# Fitting a helical minibinder to an IS200-like transposase domain

A protein surface that mixes aromatic rings with amides and charges poses an awkward chemical problem. A binder has to cover the oily patches without burying polar groups that lack a partner. The surface here belonged to a transposase IS200-like domain-containing protein from Bacteroidota, and the sequence used may be just one domain of it. All the structures and binding effects below were computed, and nothing was measured.

Target sequence: MNYEFTGGYKIRDQFGLFFMTFTVVEWIDLFSRKLCKDILVKNMQHCRMRKELLVGAYVIMTNHMHVIWQSKSGRLSDTLRDYKSFCTKELINAIENNPESRKDWLLRAFEFHAKGTNQNKDYKIWTGNNHPEQIYTEEFLRTKLDYIHNNPVRAGWVAKPEDYLYSYASNYILGKGIMEIDYLF

Starting binder: MPELNTPEEIRRAEREFERLKRRIRELLARLRAASGSGSAEVDALRRELYRVHFQAHQVRNRLWAAARRQ

Predicted starting complex, target first:
């Protein structure tokens, strides 16, 4: 049984180092716009500054993002929930208040998915499952880091990982990035 | 990773953590100087960086656990 808890894996060790994926419902390409990717980065920075989140790696694609996160305070599940909520509010606001040719369609889709939950909210942009995988070994960490930074190369967007703006790769290779990351120290 | 149970063990871990942080900074500087994707040197630096990074992570977790017990 290799997928028994893929959709239901829990963060049992709230101090652990986790690989996770945040996916937009129906794989909608919500993050194709720079404005939306910037919201995702801003909220990660907020969680680093205010929620004791450590961001070891990240990449933002058009309909999902991959991260390696750890909570210094042992509140990883809470921070995950808060991040998704912060992003939802700001992404919906961005759709409502900026030029967006997909506005009506996006809002209807997100409203539809919200009505299918037991949660009291108007819009749902994230699938309910982040597929957390705790990283226990150097090999697994290396595999996930390589997976993360090669995503834009495999997608054909850039020739080299460090050329993609919305990835931690430039922090490692160029010594700079659009946000600070925690080199796990 | 074993728990840190004595002040001496904690001090040793603190020194190791500082050493690993210096090593990471050195590796990052070398990686940047060698910038040019796909070279064998860049790949070797990345692998070593990942290894040292994981060691630092383990030591930091042990220190954090010890601090929570105090």

The 70-residue binder met the target with two helices. The first lay against the target's Tyr172, Tyr183 and Phe185, while the second ran from Arg142 past Gln70 to Phe15. A script chose the mutations, and each mutant was built on and compared with the best design so far, called the reference. All mutations were in the binder.

## R47D/L49R/R60Q

This triple mutant scored below the reference. In the binder's second helix, Arg47 had rested against the target's Arg142 and Leu49 against Tyr172, while Arg60 had hydrogen-bonded to Gln70 and covered Leu184 and Phe185. The mutant could not be placed reliably on the target. Shortening both arginines and putting a charge beside an aromatic ring were all plausible costs, but they could not be separated.

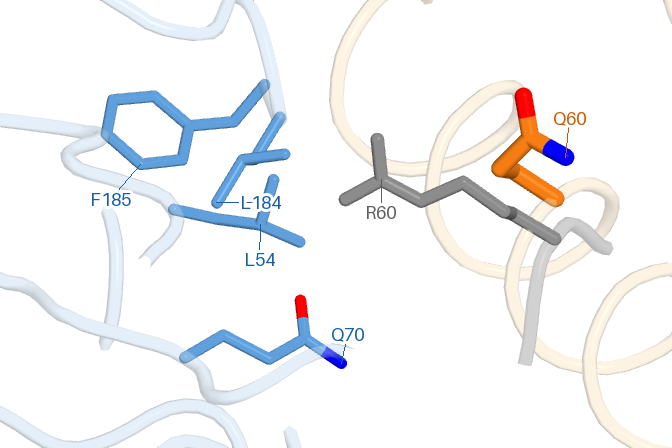
R60Q near the target's Leu54, Gln70, Leu184 and Phe185, with the old side chain in gray, the new one in orange and target residues in blue. In every panel, a dashed line is a polar contact in that particular model; the discussion ignores those that don't recur across predictions.

## N61V

N61V was expected to hurt binding. The binder's Asn61, in the second helix, had made a hydrogen bond to the target's Gln70, and with valine there the predicted binding mode became uncertain. A purely nonpolar side chain was probably a poor neighbor for that amide.

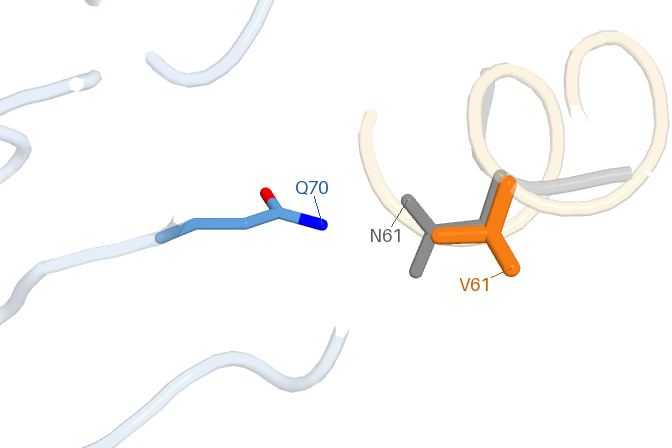
N61V laid onto the earlier design's pose, beside the target's Gln70.

## L28F/L49Q/R51F

These three mutations together scored below the reference. Binder Leu28, in the first helix, and Leu49 had both leaned on the target's Tyr172, with Leu28 also reaching Tyr183, and Arg51 had lain against Glu138. No dependable complex emerged. Making one leucine bulkier and the other polar may have spoiled the fit around Tyr172, though losing a positive charge beside the glutamate could also have mattered.

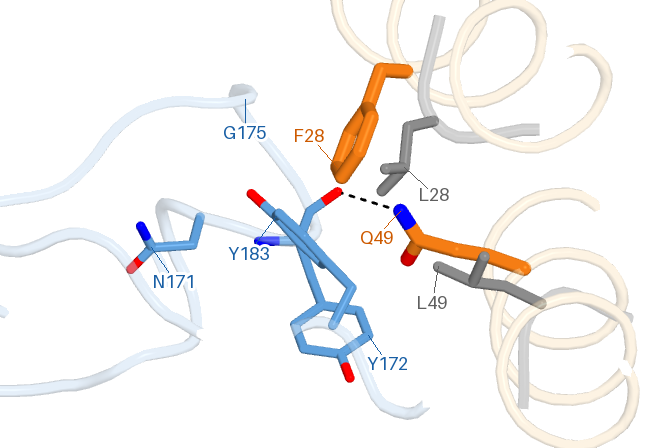
L28F and L49Q with the target's Asn171, Tyr172, Gly175 and Tyr183.

## L31I/R51D/F54M

The predictions put this mutant below the reference too. The binder's Leu31 had touched the target's Ile173, Arg51 had met Glu138, and Phe54 had nestled against Tyr136, Thr137, Glu138 and Leu141. The new contacts were too uncertain to read. Aspartate might have repelled Glu138, and flexible methionine might have filled the patch less well than a flat ring.

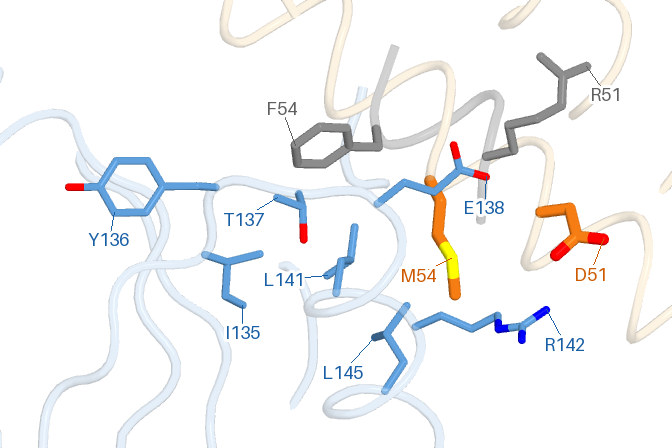
F54M and R51D with the target's Ile135 to Glu138, Leu141, Arg142 and Leu145.

## I24D

I24D was expected to help, and it became the reference. In the binder's first helix, Ile24 had sat against the target's Phe185. Asp24 lay against Leu184 instead, and binder Lys21 lost its own contact with Phe185. These contacts did not explain why an acid should do better among nonpolar neighbors.

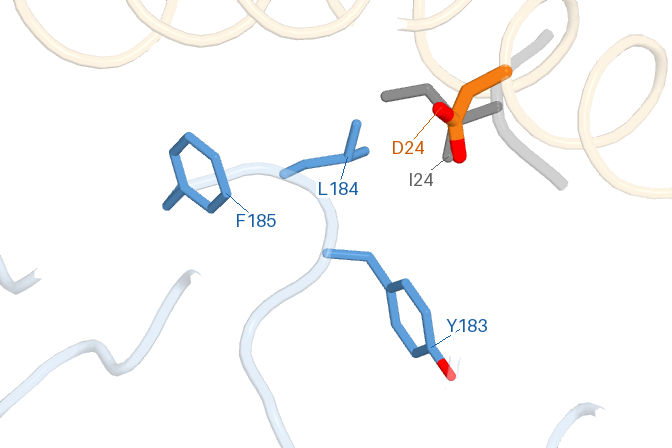
I24D beside the target's Tyr183, Leu184 and Phe185.

## E14N/H53A/H57Y

This combination scored far above the reference and replaced it. Binder position 14 had no lasting contact with the target before or after. In the second helix, His53 had pressed against the target's Tyr172 and hydrogen-bonded to both that residue and the backbone of Tyr183, whereas Ala53 only grazed Leu184. His57 had touched the target's Leu17 and Phe185 and bonded to the Phe185 backbone, and Tyr57 kept just the Leu17 contact. Binder Lys21 returned to Phe185.

The predicted gain therefore came despite lost hydrogen bonds. Burying histidines carries a cost in shed water, and removing them may have let the helix settle more comfortably, but this mutant could not apportion the credit.

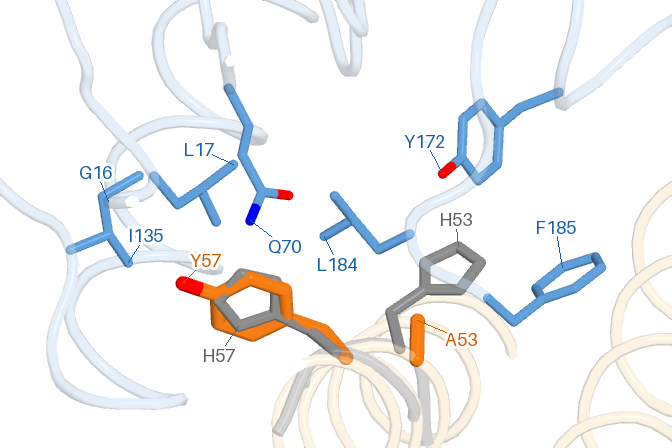
H57Y and H53A among the target's Leu17, Gln70, Tyr172, Leu184 and Phe185.

## K21Q/Y50P/A53K

A large loss of binding was predicted for this mutant. Binder Lys21 had touched the target's Phe185, and Ala53 had brushed Leu184. Tyr50 had done much more, spanning Arg142, Leu145 and Tyr172 and hydrogen-bonding to Tyr168. The mutant found no convincing position on the target. Proline was a natural suspect, since it removed that ring and tends to break helices, although a long, charged Lys53 may also have been hard to accommodate.

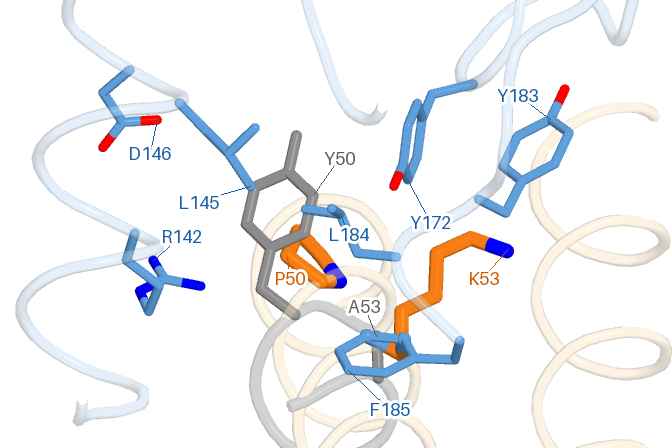
Y50P and A53K with the target's Arg142, Leu145, Asp146, Tyr172 and Tyr183 to Phe185.

## K21Y/F54E/R68Y

This trio landed far below the reference. Binder Lys21 and Arg68 had rested on the target's Phe185 and Phe15, respectively, and Phe54 had occupied the patch from Tyr136 to Leu141. Again the modelled complex was unreliable. Glu54 would have put a negative charge between oily Leu141 and acidic Glu138, a likely penalty, but the two new tyrosines could not be ruled out.

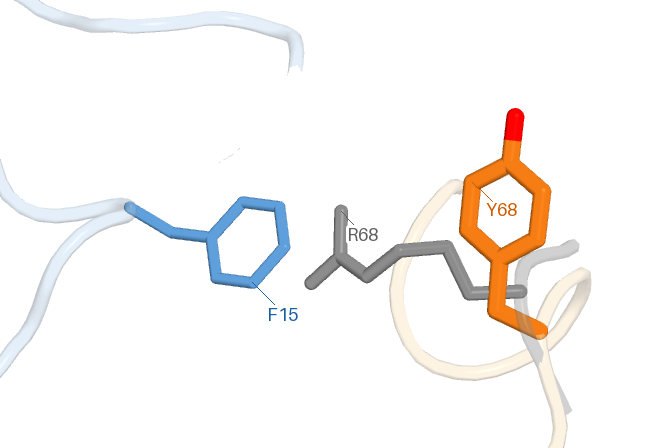
R68Y laid onto the earlier design's pose, beside the target's Phe15.

## N61D

On its own, N61D was expected to hurt. The hydrogen bond from binder Asn61 to the target's Gln70 disappeared, and Asp61 made only glancing contact with Gln70 and Phe15. Aspartate has nearly the shape of asparagine, but it is charged and normally cannot donate a hydrogen bond. Together with the valine result, this suggested a preference for a neutral, polar side chain.

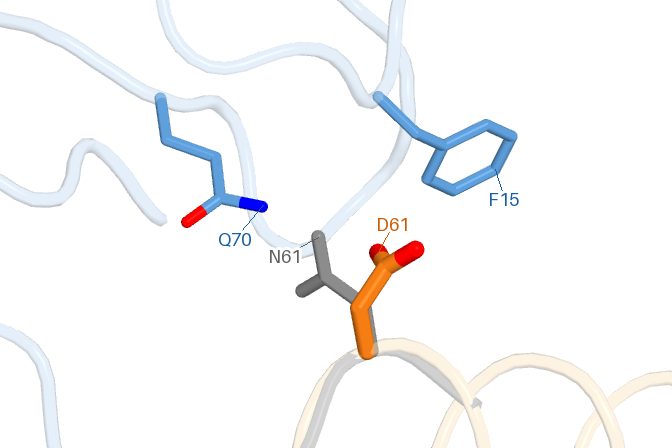
N61D near the target's Phe15 and Gln70.

## D24F

With D24F the binder scored above the reference, and the mutation was kept. Asp24, which by then lay against the target's Phe185, gave way to a ring that reached Tyr172, Tyr183 and Phe185 together. Since isoleucine had done worse than aspartate, hydrophobicity alone was not the explanation. Phenylalanine's reach and flat shape probably suited this aromatic cluster.

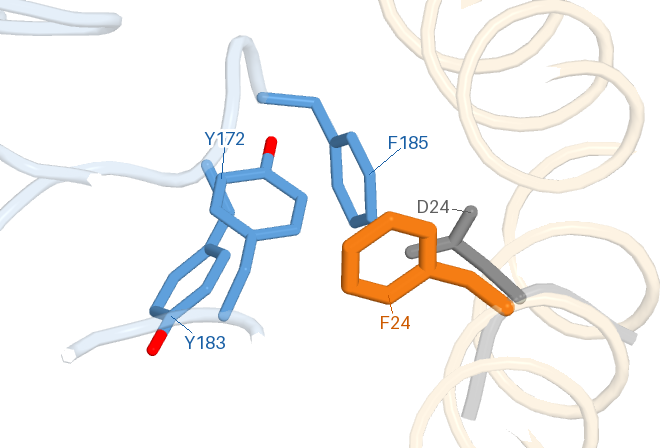
D24F with the target's Tyr172, Tyr183 and Phe185.

## R60K

R60K scored about level with the reference and was not adopted. Like the arginine, binder Lys60 hydrogen-bonded to the target's Gln70 and the Leu184 backbone while lying against Phe185. A long side chain ending in a positively charged donor seemed sufficient for both jobs.

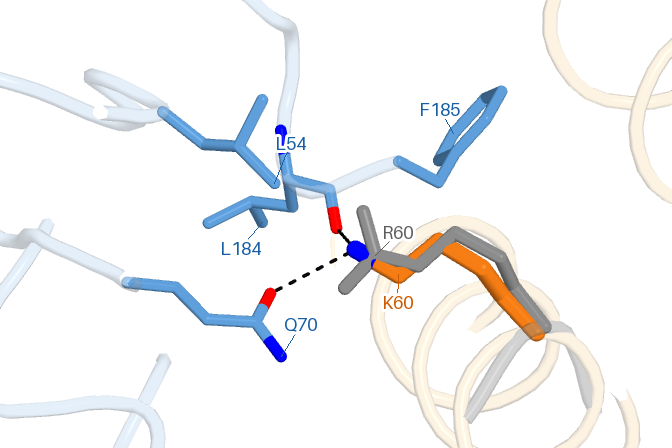
R60K with the target's Leu54, Gln70, Leu184 and Phe185.

## L28I/A56E/Y57I

These mutations were expected to hurt badly. Binder Ile28 kept the leucine's contact with the target's Tyr172, but Glu56 only skimmed Phe185, where Ala56 had fitted closely. Tyr57 had been resting on Leu17 and Gln70, and Ile57 exchanged Gln70 for Tyr183.

The effects spread along the binder. Phe17 lost the target's Phe185, Phe24 moved from Tyr172 to Leu184, and Arg32 lost its hydrogen bond to Tyr183, while Tyr50 gained one to Asp146. Together the three changes appeared to disturb how both helices were seated.

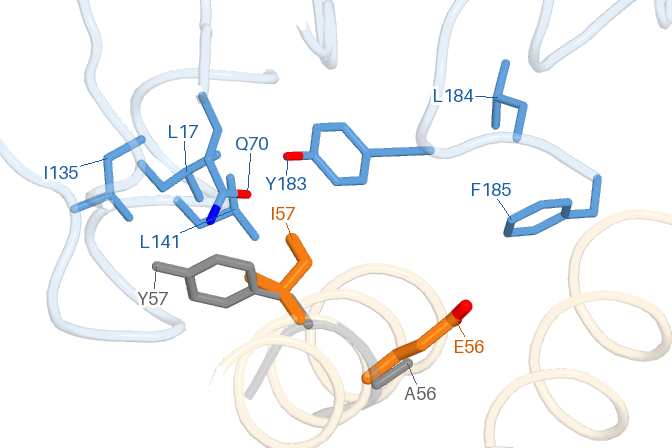
Y57I and A56E near the target's Leu17, Gln70, Leu141 and Tyr183 to Phe185.

## S35A/R47Q/N61T

Predicted binding hardly moved with this mutant, so the reference stayed. Binder position 35, in the first helix, just brushed the target's Ile173 as either serine or alanine. Gln47 traded the arginine's contact with Arg142 for a hydrogen bond to Asp146, while Thr61 lost the hydrogen bond to Gln70 and kept only a faint touch. A gain may have offset a loss, or neutral, polar threonine may simply have been tolerated.

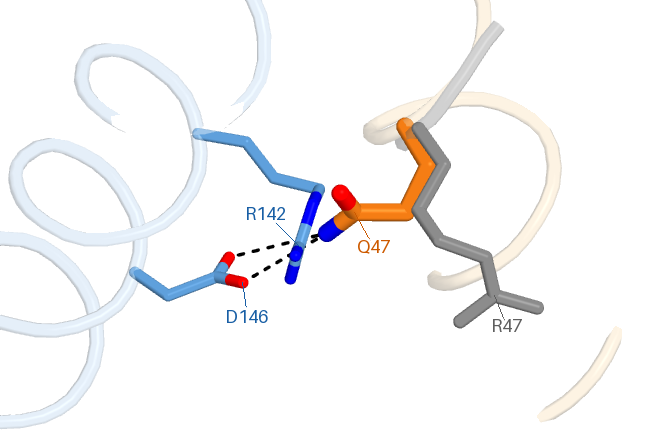
R47Q with the target's Arg142 and Asp146.

## A53H

Restoring the histidine alone gave a mutant that scored below the reference. Binder Ala53 had by then settled against the target's Leu184 and Phe185. His53 kept those contacts, added Tyr183, and recovered its hydrogen bonds to Tyr172 and the Tyr183 backbone. Binder Tyr50 also gained a bond to Asp146, and Arg60 reached the Leu184 side of the patch more fully.

However, binder Arg46 lost its salt bridge to the target's Asp146 and its packing on His149, and Arg47 left Arg142. The larger side chain may have nudged the helix out of place, so better local bonding came at a price farther along.

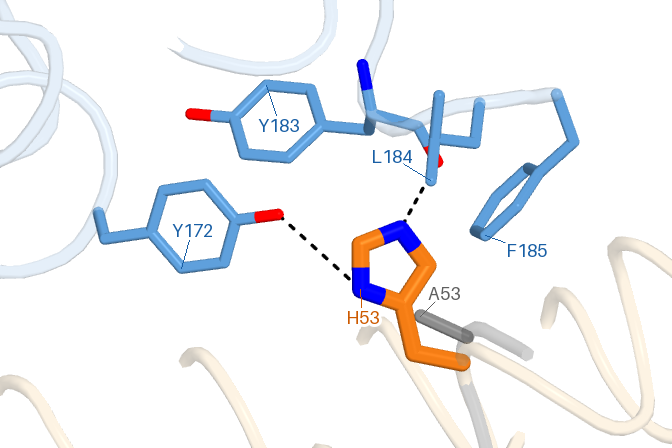
A53H with the target's Tyr172, Tyr183, Leu184 and Phe185.

## F17Y

F17Y was expected to make little difference and was not carried forward. In the binder's first helix, Tyr17 preserved the ring contact with the target's Phe185 and added a hydrogen bond to its backbone. That bond may have been worth little more than the bonds to water it replaced.

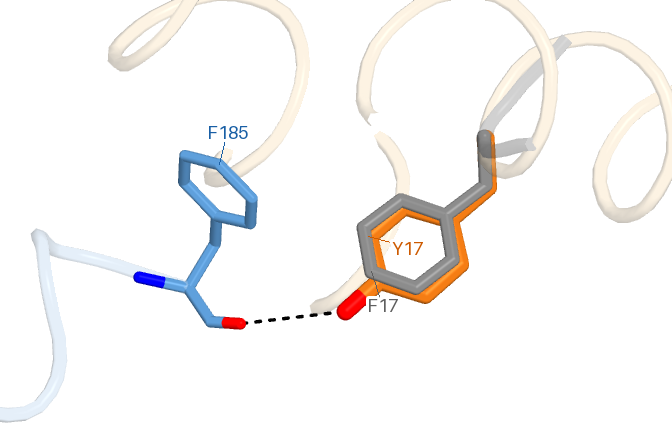
F17Y beside the target's Phe185.

## The resulting design

The best design carried E14N/I24F/H53A/H57Y relative to the start. It scored far above the starting binder, and its interface was predicted with confidence.

Final binder: MPELNTPEEIRRANREFERLKRRFRELLARLRAASGSGSAEVDALRRELYRVAFQAYQVRNRLWAAARRQ

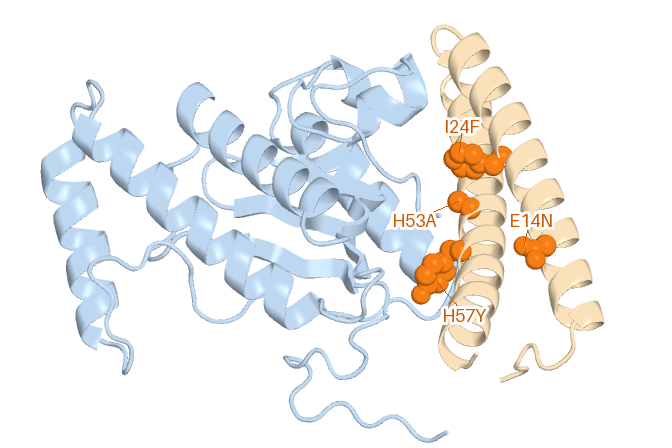
The whole final complex, with the target in pale blue, the binder in pale orange and the side chains that differ from the start as orange spheres.

## What this target wants from a binder

The predictions favored a close nonpolar fit around the target's Tyr172, Tyr183, Leu184 and Phe185. The best-supported choices in the binder were phenylalanine at 24 and a small alanine at 53, with Phe17, Leu28, Leu49 and Ala56 completing the cover. Binder Tyr50, Phe54 and Tyr57 supplied rings for the target's Leu145, Leu141 and Leu17, respectively, although these three were only ever changed alongside other positions.

Around that core, the modelled interface used binder Arg32 against the target's backbone at Asn171 and Tyr172, Arg46 against Asp146, and Arg51 beside Glu138. Facing the target's Gln70, the predictions favored arginine or lysine at binder position 60 and a neutral, polar residue such as asparagine at 61.

They argued against histidine at binder position 53 and valine or aspartate at 61. Less directly, they discouraged proline at 50, acids at 51, 54 or 56, and polar replacements for Leu49. An extra hydrogen bond was no guarantee of stronger predicted binding, especially when it came with lost contacts elsewhere.